# Side-chain replacements at the interface of a minibinder with PurS

## The starting design

The target was the PurS subunit of phosphoribosylformylglycinamidine synthase from a Nitrososphaeria archaeon, and the binder was a 75-residue miniprotein. All structures and binding outcomes came from computation, and none was measured.

Target sequence: MFIHNRKIRGSRMGNRIWSVLVSIELKDGIRDPEGETIAQDLFHRSGRAFVKGVRVGKLLRMEVKARSGEDAVEMVRRACEELRLYNPAVHTCRVWVEV

Starting binder sequence: MEIEKLTEKQYQKALAKYGKPYKARASDIELPVTNKNGKYYLFAVKDGKYYYYDKEFSPEEELKILKEFIKKIEQ

Here is the predicted structure of the unmutated complex.
């Protein structure tokens, strides 16, 4: 009895490659001197007062093998915590799929 | 694909009902995505407008369906 063997033979067990982004920023309330310098010395000094503030962070772009977008996000979030890519006491880590 | 356009109140109620989604994004469109028991619930916000679509589909089809949803919203 054959159970949908086309899916088994022609694909990697349902896995897809997901583009996953991770942003790591300082939490609200924690001073960000680099962001302050950019806002003050670049935007405000040049007359661009419409910028009320600047926060600087890191953006990681990953290609992730996963069965679903939810799995991709959860696996990446967990790995970021375990590998200590950020400090949860002072950073906010956001993870999402880019489509 | 028959996309529903919701009011903001309807959108927030639906989003709260279906639990914690993961987030997807395409350009200026943010898309919460939830899967409960094989049924996907797709949400999107673009230019102050709220969109919704649900359907049962396999995880293999997920990325394709997300792309179709985005394409319909951008039309």
């Amino acid at each position: 009895m054959f159970i949908h063997n086309r899916k088994i033979r022609g694909s990697r067990m349902g896995n897809r490659i997901w583009s996953v982004l991770v942003s790591i920023e300082l939490k609200d309330g924690i001073r960000d001197p680099e962001g302050e310098t950019i806002a003050q010395d670049l935007f405000h000094r040049s007359g661009r007062a419409f910028v009320k503030g600047v926060r600087v962070g890191k953006l990681l772009r990953m290609e992730v093998k996963a069965r679903s977008g939810e799995d991709a996000v959860e696996m990446v979030r967990r790995a970021c915590e375990e590998l200590r890519l950020y400090n949860p006491a002072v950073h906010t880590c956001r993870v999402w799929v880019e489509v | 694909m028959e996309i529903e356009k919701l009011t903001e109140k309807q959108y927030q109620k639906a989003l709260a009902k279906y639990g914690k989604p993961y987030k997807a994004r395409a350009s200026d469109i943010e898309l919460p995505v939830t899967n409960k028991n094989g049924k996907y619930y797709l949400f999107a916000v673009k230019d102050g407008k709220y969109y919704y679509y649900d359907k049962e589909f396999s995880p293999e089809e997920e990325l394709k369906i997300l792309k179709e949803f985005i394409k319909k919203i951008e039309q």

Strand 2 of the binder ran alongside the end of the target chain, with Lys23 and Arg25 hydrogen-bonding backbone to backbone with the target's Val97, and Arg25 also with Val99. On the same strand, Tyr22 lay against the target's Gly69, Glu70, Val73 and Val97. From the binder's helix 2, Glu62 and Leu63 met the target's Trp18, while Leu66 and Ile70 met its Val99.

Each mutant was compared with the working design, the best so far, which initially was this starting sequence.

## Strand 2 and its neighbours

The mutant Y22M, E60D, L63R showed a large loss in predicted affinity. No reliable complex was obtained, so only its former contacts could be examined. The binder's Tyr22 lost its ring, and Glu60, whose backbone had hydrogen-bonded to the target's Arg16, was shortened. Arginine replaced a leucine that had rested on the target's Trp18, possibly bringing unwelcome positive charge near Arg16.

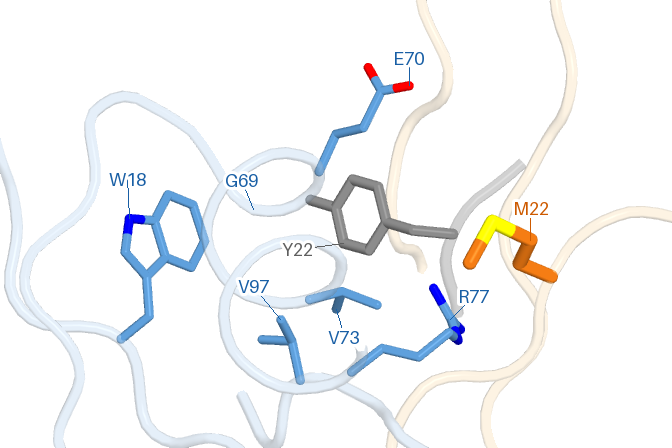
Y22M overlaid on the earlier pose near the target's Gly69, Glu70, Val73 and Val97, with the old side chain gray, the new one orange and target residues blue. Throughout, dashed lines are the polar contacts of just the one model drawn; only those that persist from model to model count as bonds in the text.

After Y22Q, R25N and Y40H, predicted affinity fell far below that of the working design, and the binder could not be placed with confidence. Glutamine offered no aromatic surface to the target's Val73 and Val97, and asparagine lacked the reach with which Arg25 had covered the target's Trp96. The binder's Tyr40 had only grazed the target's Ser68.

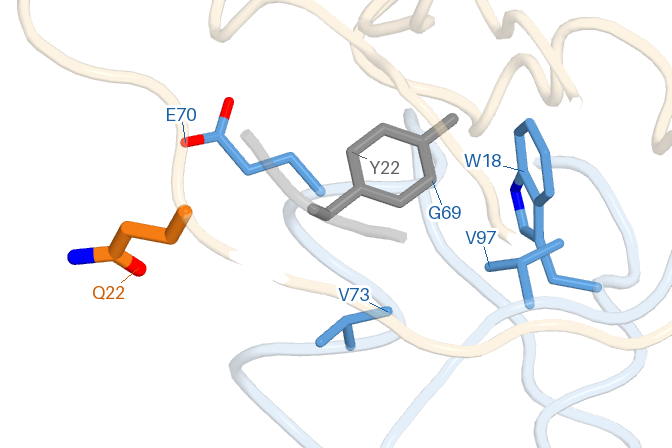
Y22Q overlaid on the earlier pose beside the target's Gly69, Glu70, Val73 and Val97.

## Helix 2 against Trp18 and Val99

The computed verdict on Y51F, E56K and L66I was strongly detrimental, with no dependable pose. Only Leu66 had been in steady contact, against the target's Val99. Isoleucine branches closer to the backbone and suits helices less well, but effects of the two strand 5 replacements could not be excluded.

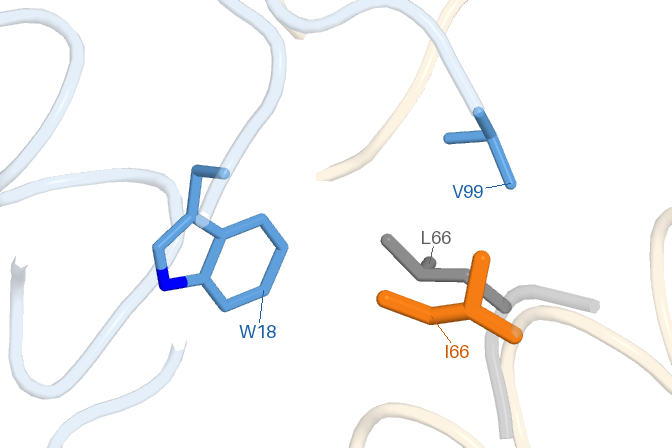
L66I overlaid on the earlier pose near the target's Trp18 and Val99.

Together, A24Y, E60Y, L63F and L66I rendered the binder far less potent in the model, leaving its position uncertain. Three aromatic rings were introduced where smaller side chains had faced the target's Val97, Arg16 and Trp18. Crowding was plausible, although this mutant also repeated L66I.

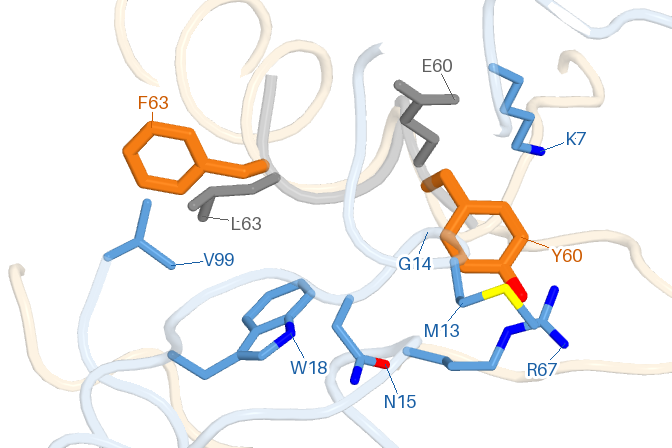
E60Y and L63F overlaid on the earlier pose near the target's Asn15, Trp18 and Arg67.

The combination A26G, E60L, L63F was a clear loser for predicted binding, by a wide margin and without a trustworthy pose. Glycine removed the methyl group that had touched the target's Val99 and may have loosened strand 2. The binder also lost an acid near the target's Arg16 and again presented a rigid ring to Trp18.

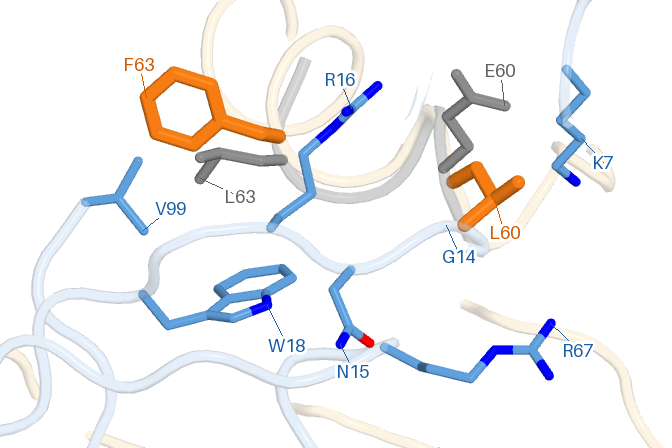
E60L and L63F overlaid on the earlier pose near the target's Arg16, Trp18 and Arg67.

With R25K, L66N and I70Q adopted, the target was expected to be held much more weakly, and no convincing complex emerged. Lysine preserved the charge at binder position 25. The other replacements put polar amides where hydrophobic side chains had enclosed the target's Val99, probably a poor match for a side chain unable to hydrogen-bond.

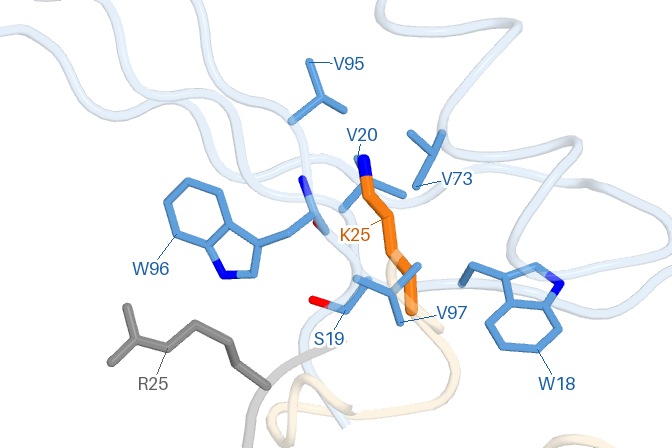
R25K overlaid on the earlier pose near the target's Val95, Trp96 and Val97.

## Contacts around Gly69, Trp96 and Val99

The mutant Y22N, R25I, E62Q suffered a large loss in computed affinity and had no well-defined pose. The binder's Glu62 had lain against the target's Trp18 and Ser68 and hydrogen-bonded to the Gly69 backbone, a bond that neutral glutamine might make less well. Removal of the Tyr22 ring or of the long Arg25 side chain could equally have been responsible.

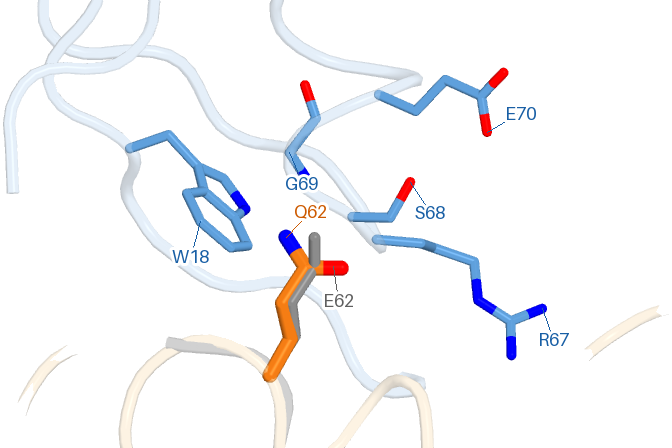
E62Q overlaid on the earlier pose beside the target's Trp18, Ser68 and Gly69.

After Y41R, V45I, Y52F and I70V, modelled affinity was far below that of the working design, again with no secure placement. Only Ile70 had consistently touched the target, at Val99, and valine was just one carbon smaller. The contacts did not explain so large a loss.

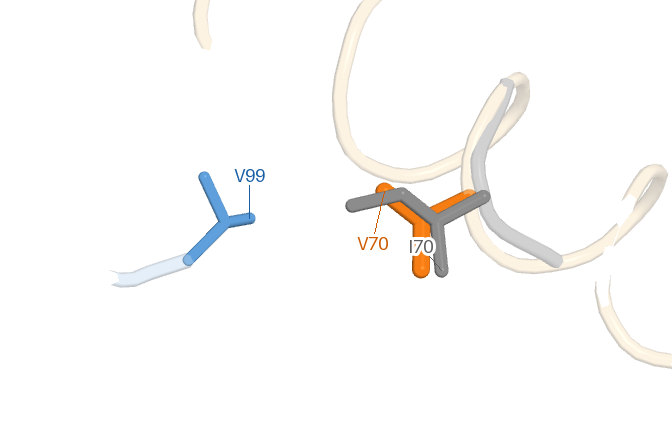
I70V overlaid on the earlier pose next to the target's Val99.

The computed verdict on K23E, L63M and I70V was beneficial, and this mutant became the working design. Glu23 retained the backbone bond to the target's Val97, formed a salt bridge with Arg94 and packed against Trp96. It thus supplied negative charge where the binder had presented the positive Lys23 and Arg25. Flexible Met63 reached the target's Arg16 as well as Trp18, whereas Val70 only brushed Val99. The new contacts probably accounted for the gain, and I70V was evidently tolerable in this combination.

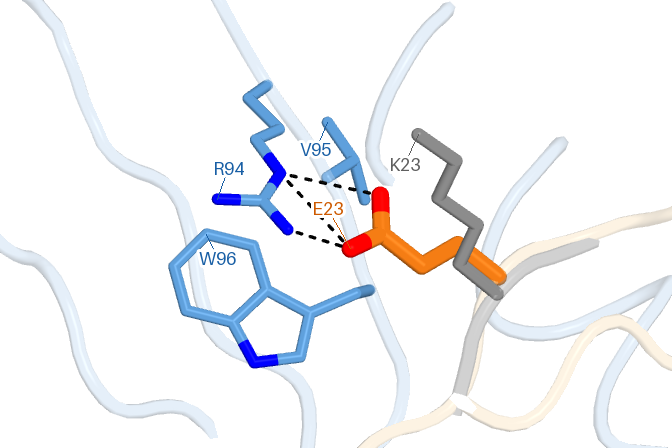
K23E beside the target's Arg94, Val95 and Trp96.

## The surface around Arg16 and Trp18

A26M, N35D, M63T and L66V rendered the binder much less potent by prediction, and no credible pose was found. Short, branched threonine and valine probably could not cover the target's Arg16, Trp18 and Val99 as Met63 and Leu66 had. Methionine added bulk beside the target's Val99, and aspartate risked repulsion from its Glu70, to which the binder's Asn35 had hydrogen-bonded.

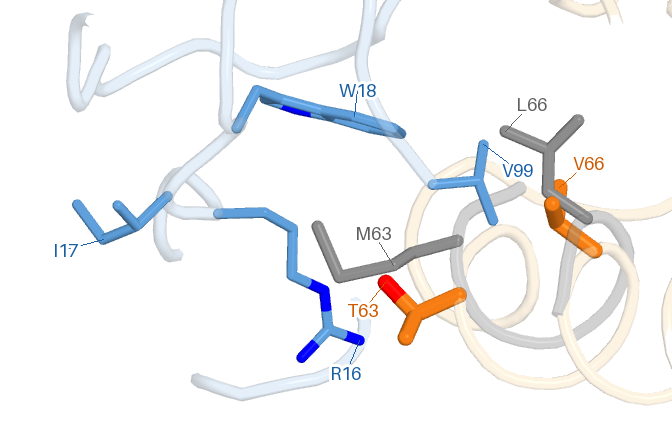
M63T and L66V overlaid on the earlier pose near the target's Arg16, Trp18 and Val99.

The set Y22H, E60L, L66I lost heavily in predicted binding, and its placement was unresolved. Histidine kept a ring against the target's Gly69, Glu70 and Val97, but a smaller and more polar one. Both helix 2 replacements had appeared in earlier unfavorable mutants, so the cause could not be isolated.

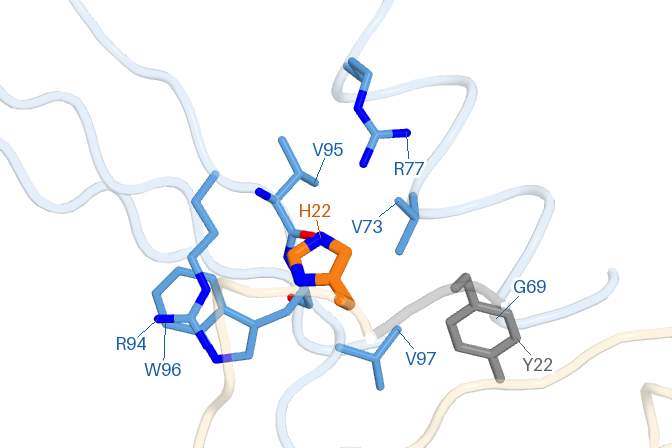
Y22H overlaid on the earlier pose near the target's Gly69, Val73 and Val97.

With L31I, P32F and K64E, the target was predicted to be held more tightly, and all three were carried forward. Lys64 had made no lasting contact, whereas Glu64 formed a salt bridge with the target's Arg16. This charge pairing was the likeliest source of the gain, since neither Ile31 nor Phe32 steadily touched the target. The improvement came despite the loss of binder Leu31 packing on the target's Val99 and of Arg25 packing on its Trp96.

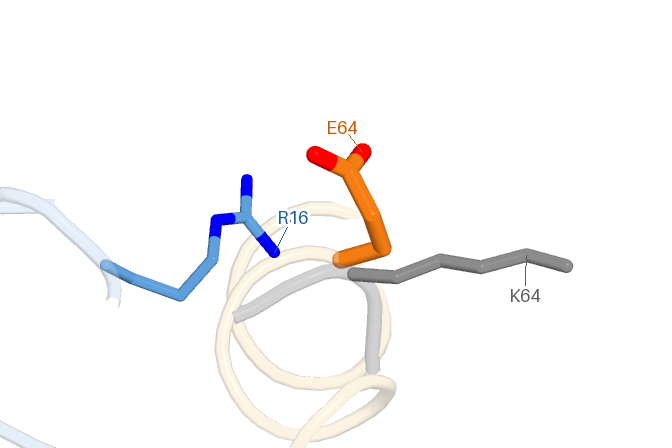
K64E beside the target's Arg16.

## The strand edge at Arg94

The mutant E23I, T34S, M63L, I73V showed a loss in predicted affinity and was set aside. Ile23 kept the contact with the target's Trp96 and the backbone bond to Val97, but could not pair with Arg94. Leu63 still met the target's Trp18 but no longer reached Arg16. Binder positions 34 and 73 stayed out of steady contact, and renewed packing of Arg25 on the target's Trp96 did not compensate. This supported a role for Glu23, Met63 or both.

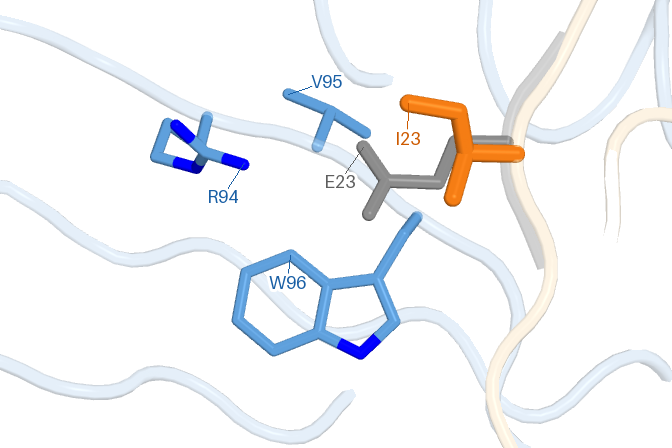
E23I beside the target's Arg94, Val95 and Trp96.

After E23I, A24P and R25L, computed affinity dropped far below that of the working design, with no reliable complex. The acid that paired with the target's Arg94 was again absent. Proline, with its restricted backbone, may also have distorted strand 2 between the residues that hydrogen-bonded to the target's Val97 and Val99.

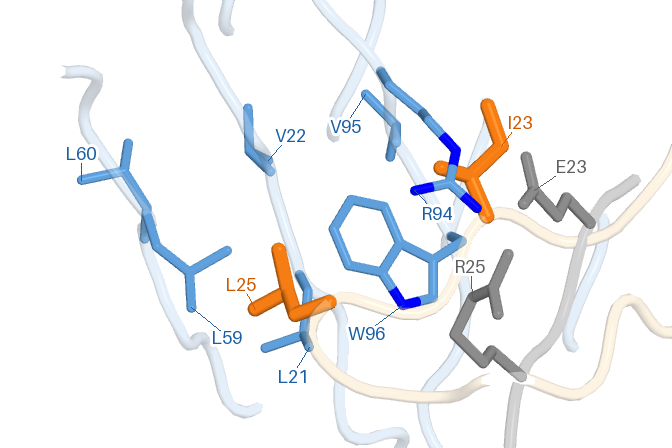
R25L and E23I overlaid on the earlier pose near the target's Arg94, Val95 and Trp96.

## The start of helix 2 and the Arg67–Ser68 loop

The modelled verdict on Q12E, Y41R, S58P and P59V was beneficial, making this the working design. Pro59 had scarcely reached the target's Arg67, whereas Val59 packed against both Arg67 and Ser68. The other replacements made no steady contact, although Pro58 may have reshaped the entry to the helix. The binder's Glu60 lost its backbone bond to the target's Arg16, which therefore appeared dispensable here.

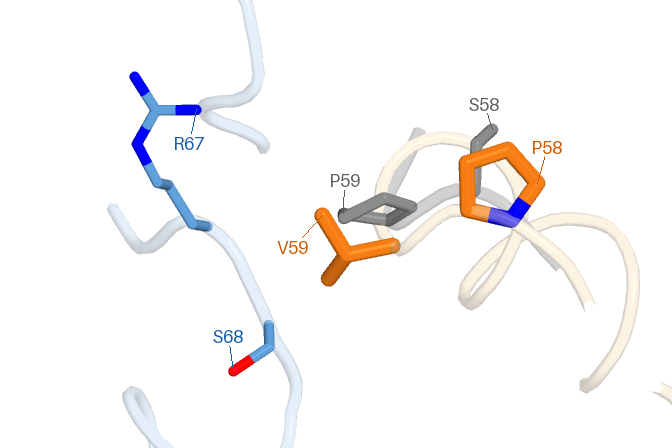
P59V and S58P beside the target's Arg67 and Ser68.

R25G, V59T and E62A rendered the binder far less potent in the prediction, and it shifted on the target. Gly25 kept the backbone bonds to the target's Val97 and Val99, but Thr59 touched only Ser68. Ala62 barely reached the target's Trp18 and lost the Ser68 contact and Gly69 hydrogen bond. The binder's Met63 and Glu64 also parted from the target's Arg16, and Leu66 from its Trp18. Strand pairing alone thus seemed insufficient to keep helix 2 seated.

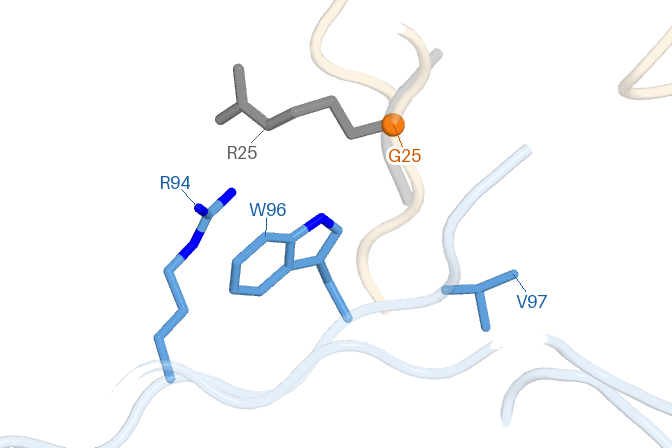
R25G beside the target's Arg94, Trp96 and Val97.

The combination Y22D, R25E, V59N, L66M was a heavy loser for predicted binding and gave no dependable pose. Aspartate replaced the tyrosine ring with a negative charge near the target's Glu70, and asparagine replaced the valine against Arg67 and Ser68. Met66 altered the side chain facing the target's Trp18 and Val99. Glu25 might have complemented the target's Arg94, but any such benefit was hidden.

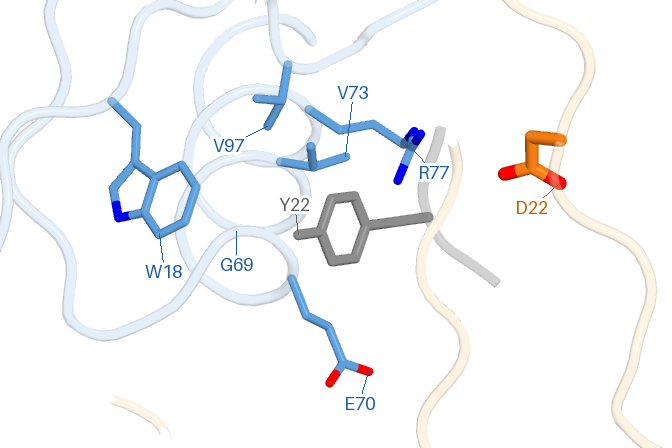
Y22D overlaid on the earlier pose near the target's Gly69, Glu70, Val73 and Val97.

## What the target favors

The best design combined K23E, L63M and I70V with L31I, P32F and K64E, followed by Q12E, Y41R, S58P and P59V. Its interface was modelled with confidence, and its predicted binding was far better than at the start.

Final binder sequence: MEIEKLTEKQYEKALAKYGKPYEARASDIEIFVTNKNGKYRLFAVKDGKYYYYDKEFPVEEEMEILKEFVKKIEQ

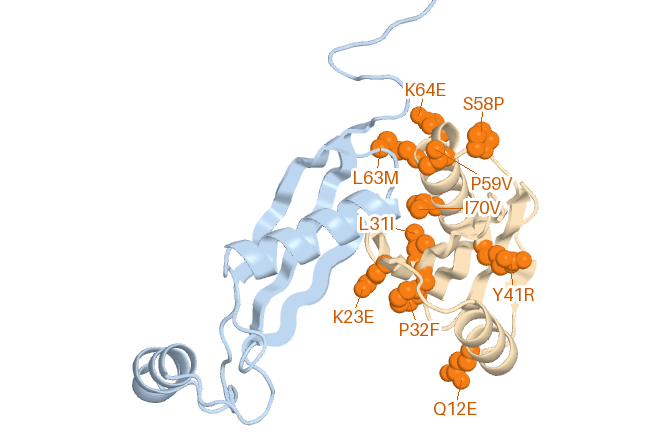
The final complex, with the target pale blue, the binder pale orange and side chains that differ from the start as orange spheres.

Because replacements always came in groups, individual preferences remained inferences. The predictions favored a binder strand paired with the target's Val97 and Val99, with tyrosine at position 22 and small residues at 24 and 26. They favored glutamates at binder positions 23 and 64, opposite the target's Arg94 and Arg16, and at 62, by the Gly69 backbone. Hydrophobic packing was best supplied by the binder's Val59 against the target's Arg67–Ser68 loop, Met63 across Arg16 and Trp18, Leu66 against Trp18 and Val99, and valine or isoleucine at 70 against Val99.

The predictions argued against proline or glycine within strand 2, aromatic bulk at binder position 63, and short or polar side chains facing the target's Trp18 and Val99. Every mutant that replaced the binder's Tyr22, Arg25, Glu62 or Leu66 fared far worse in the model, so these were best left in place, even though Arg25 sat near the like-charged Arg94 of the target.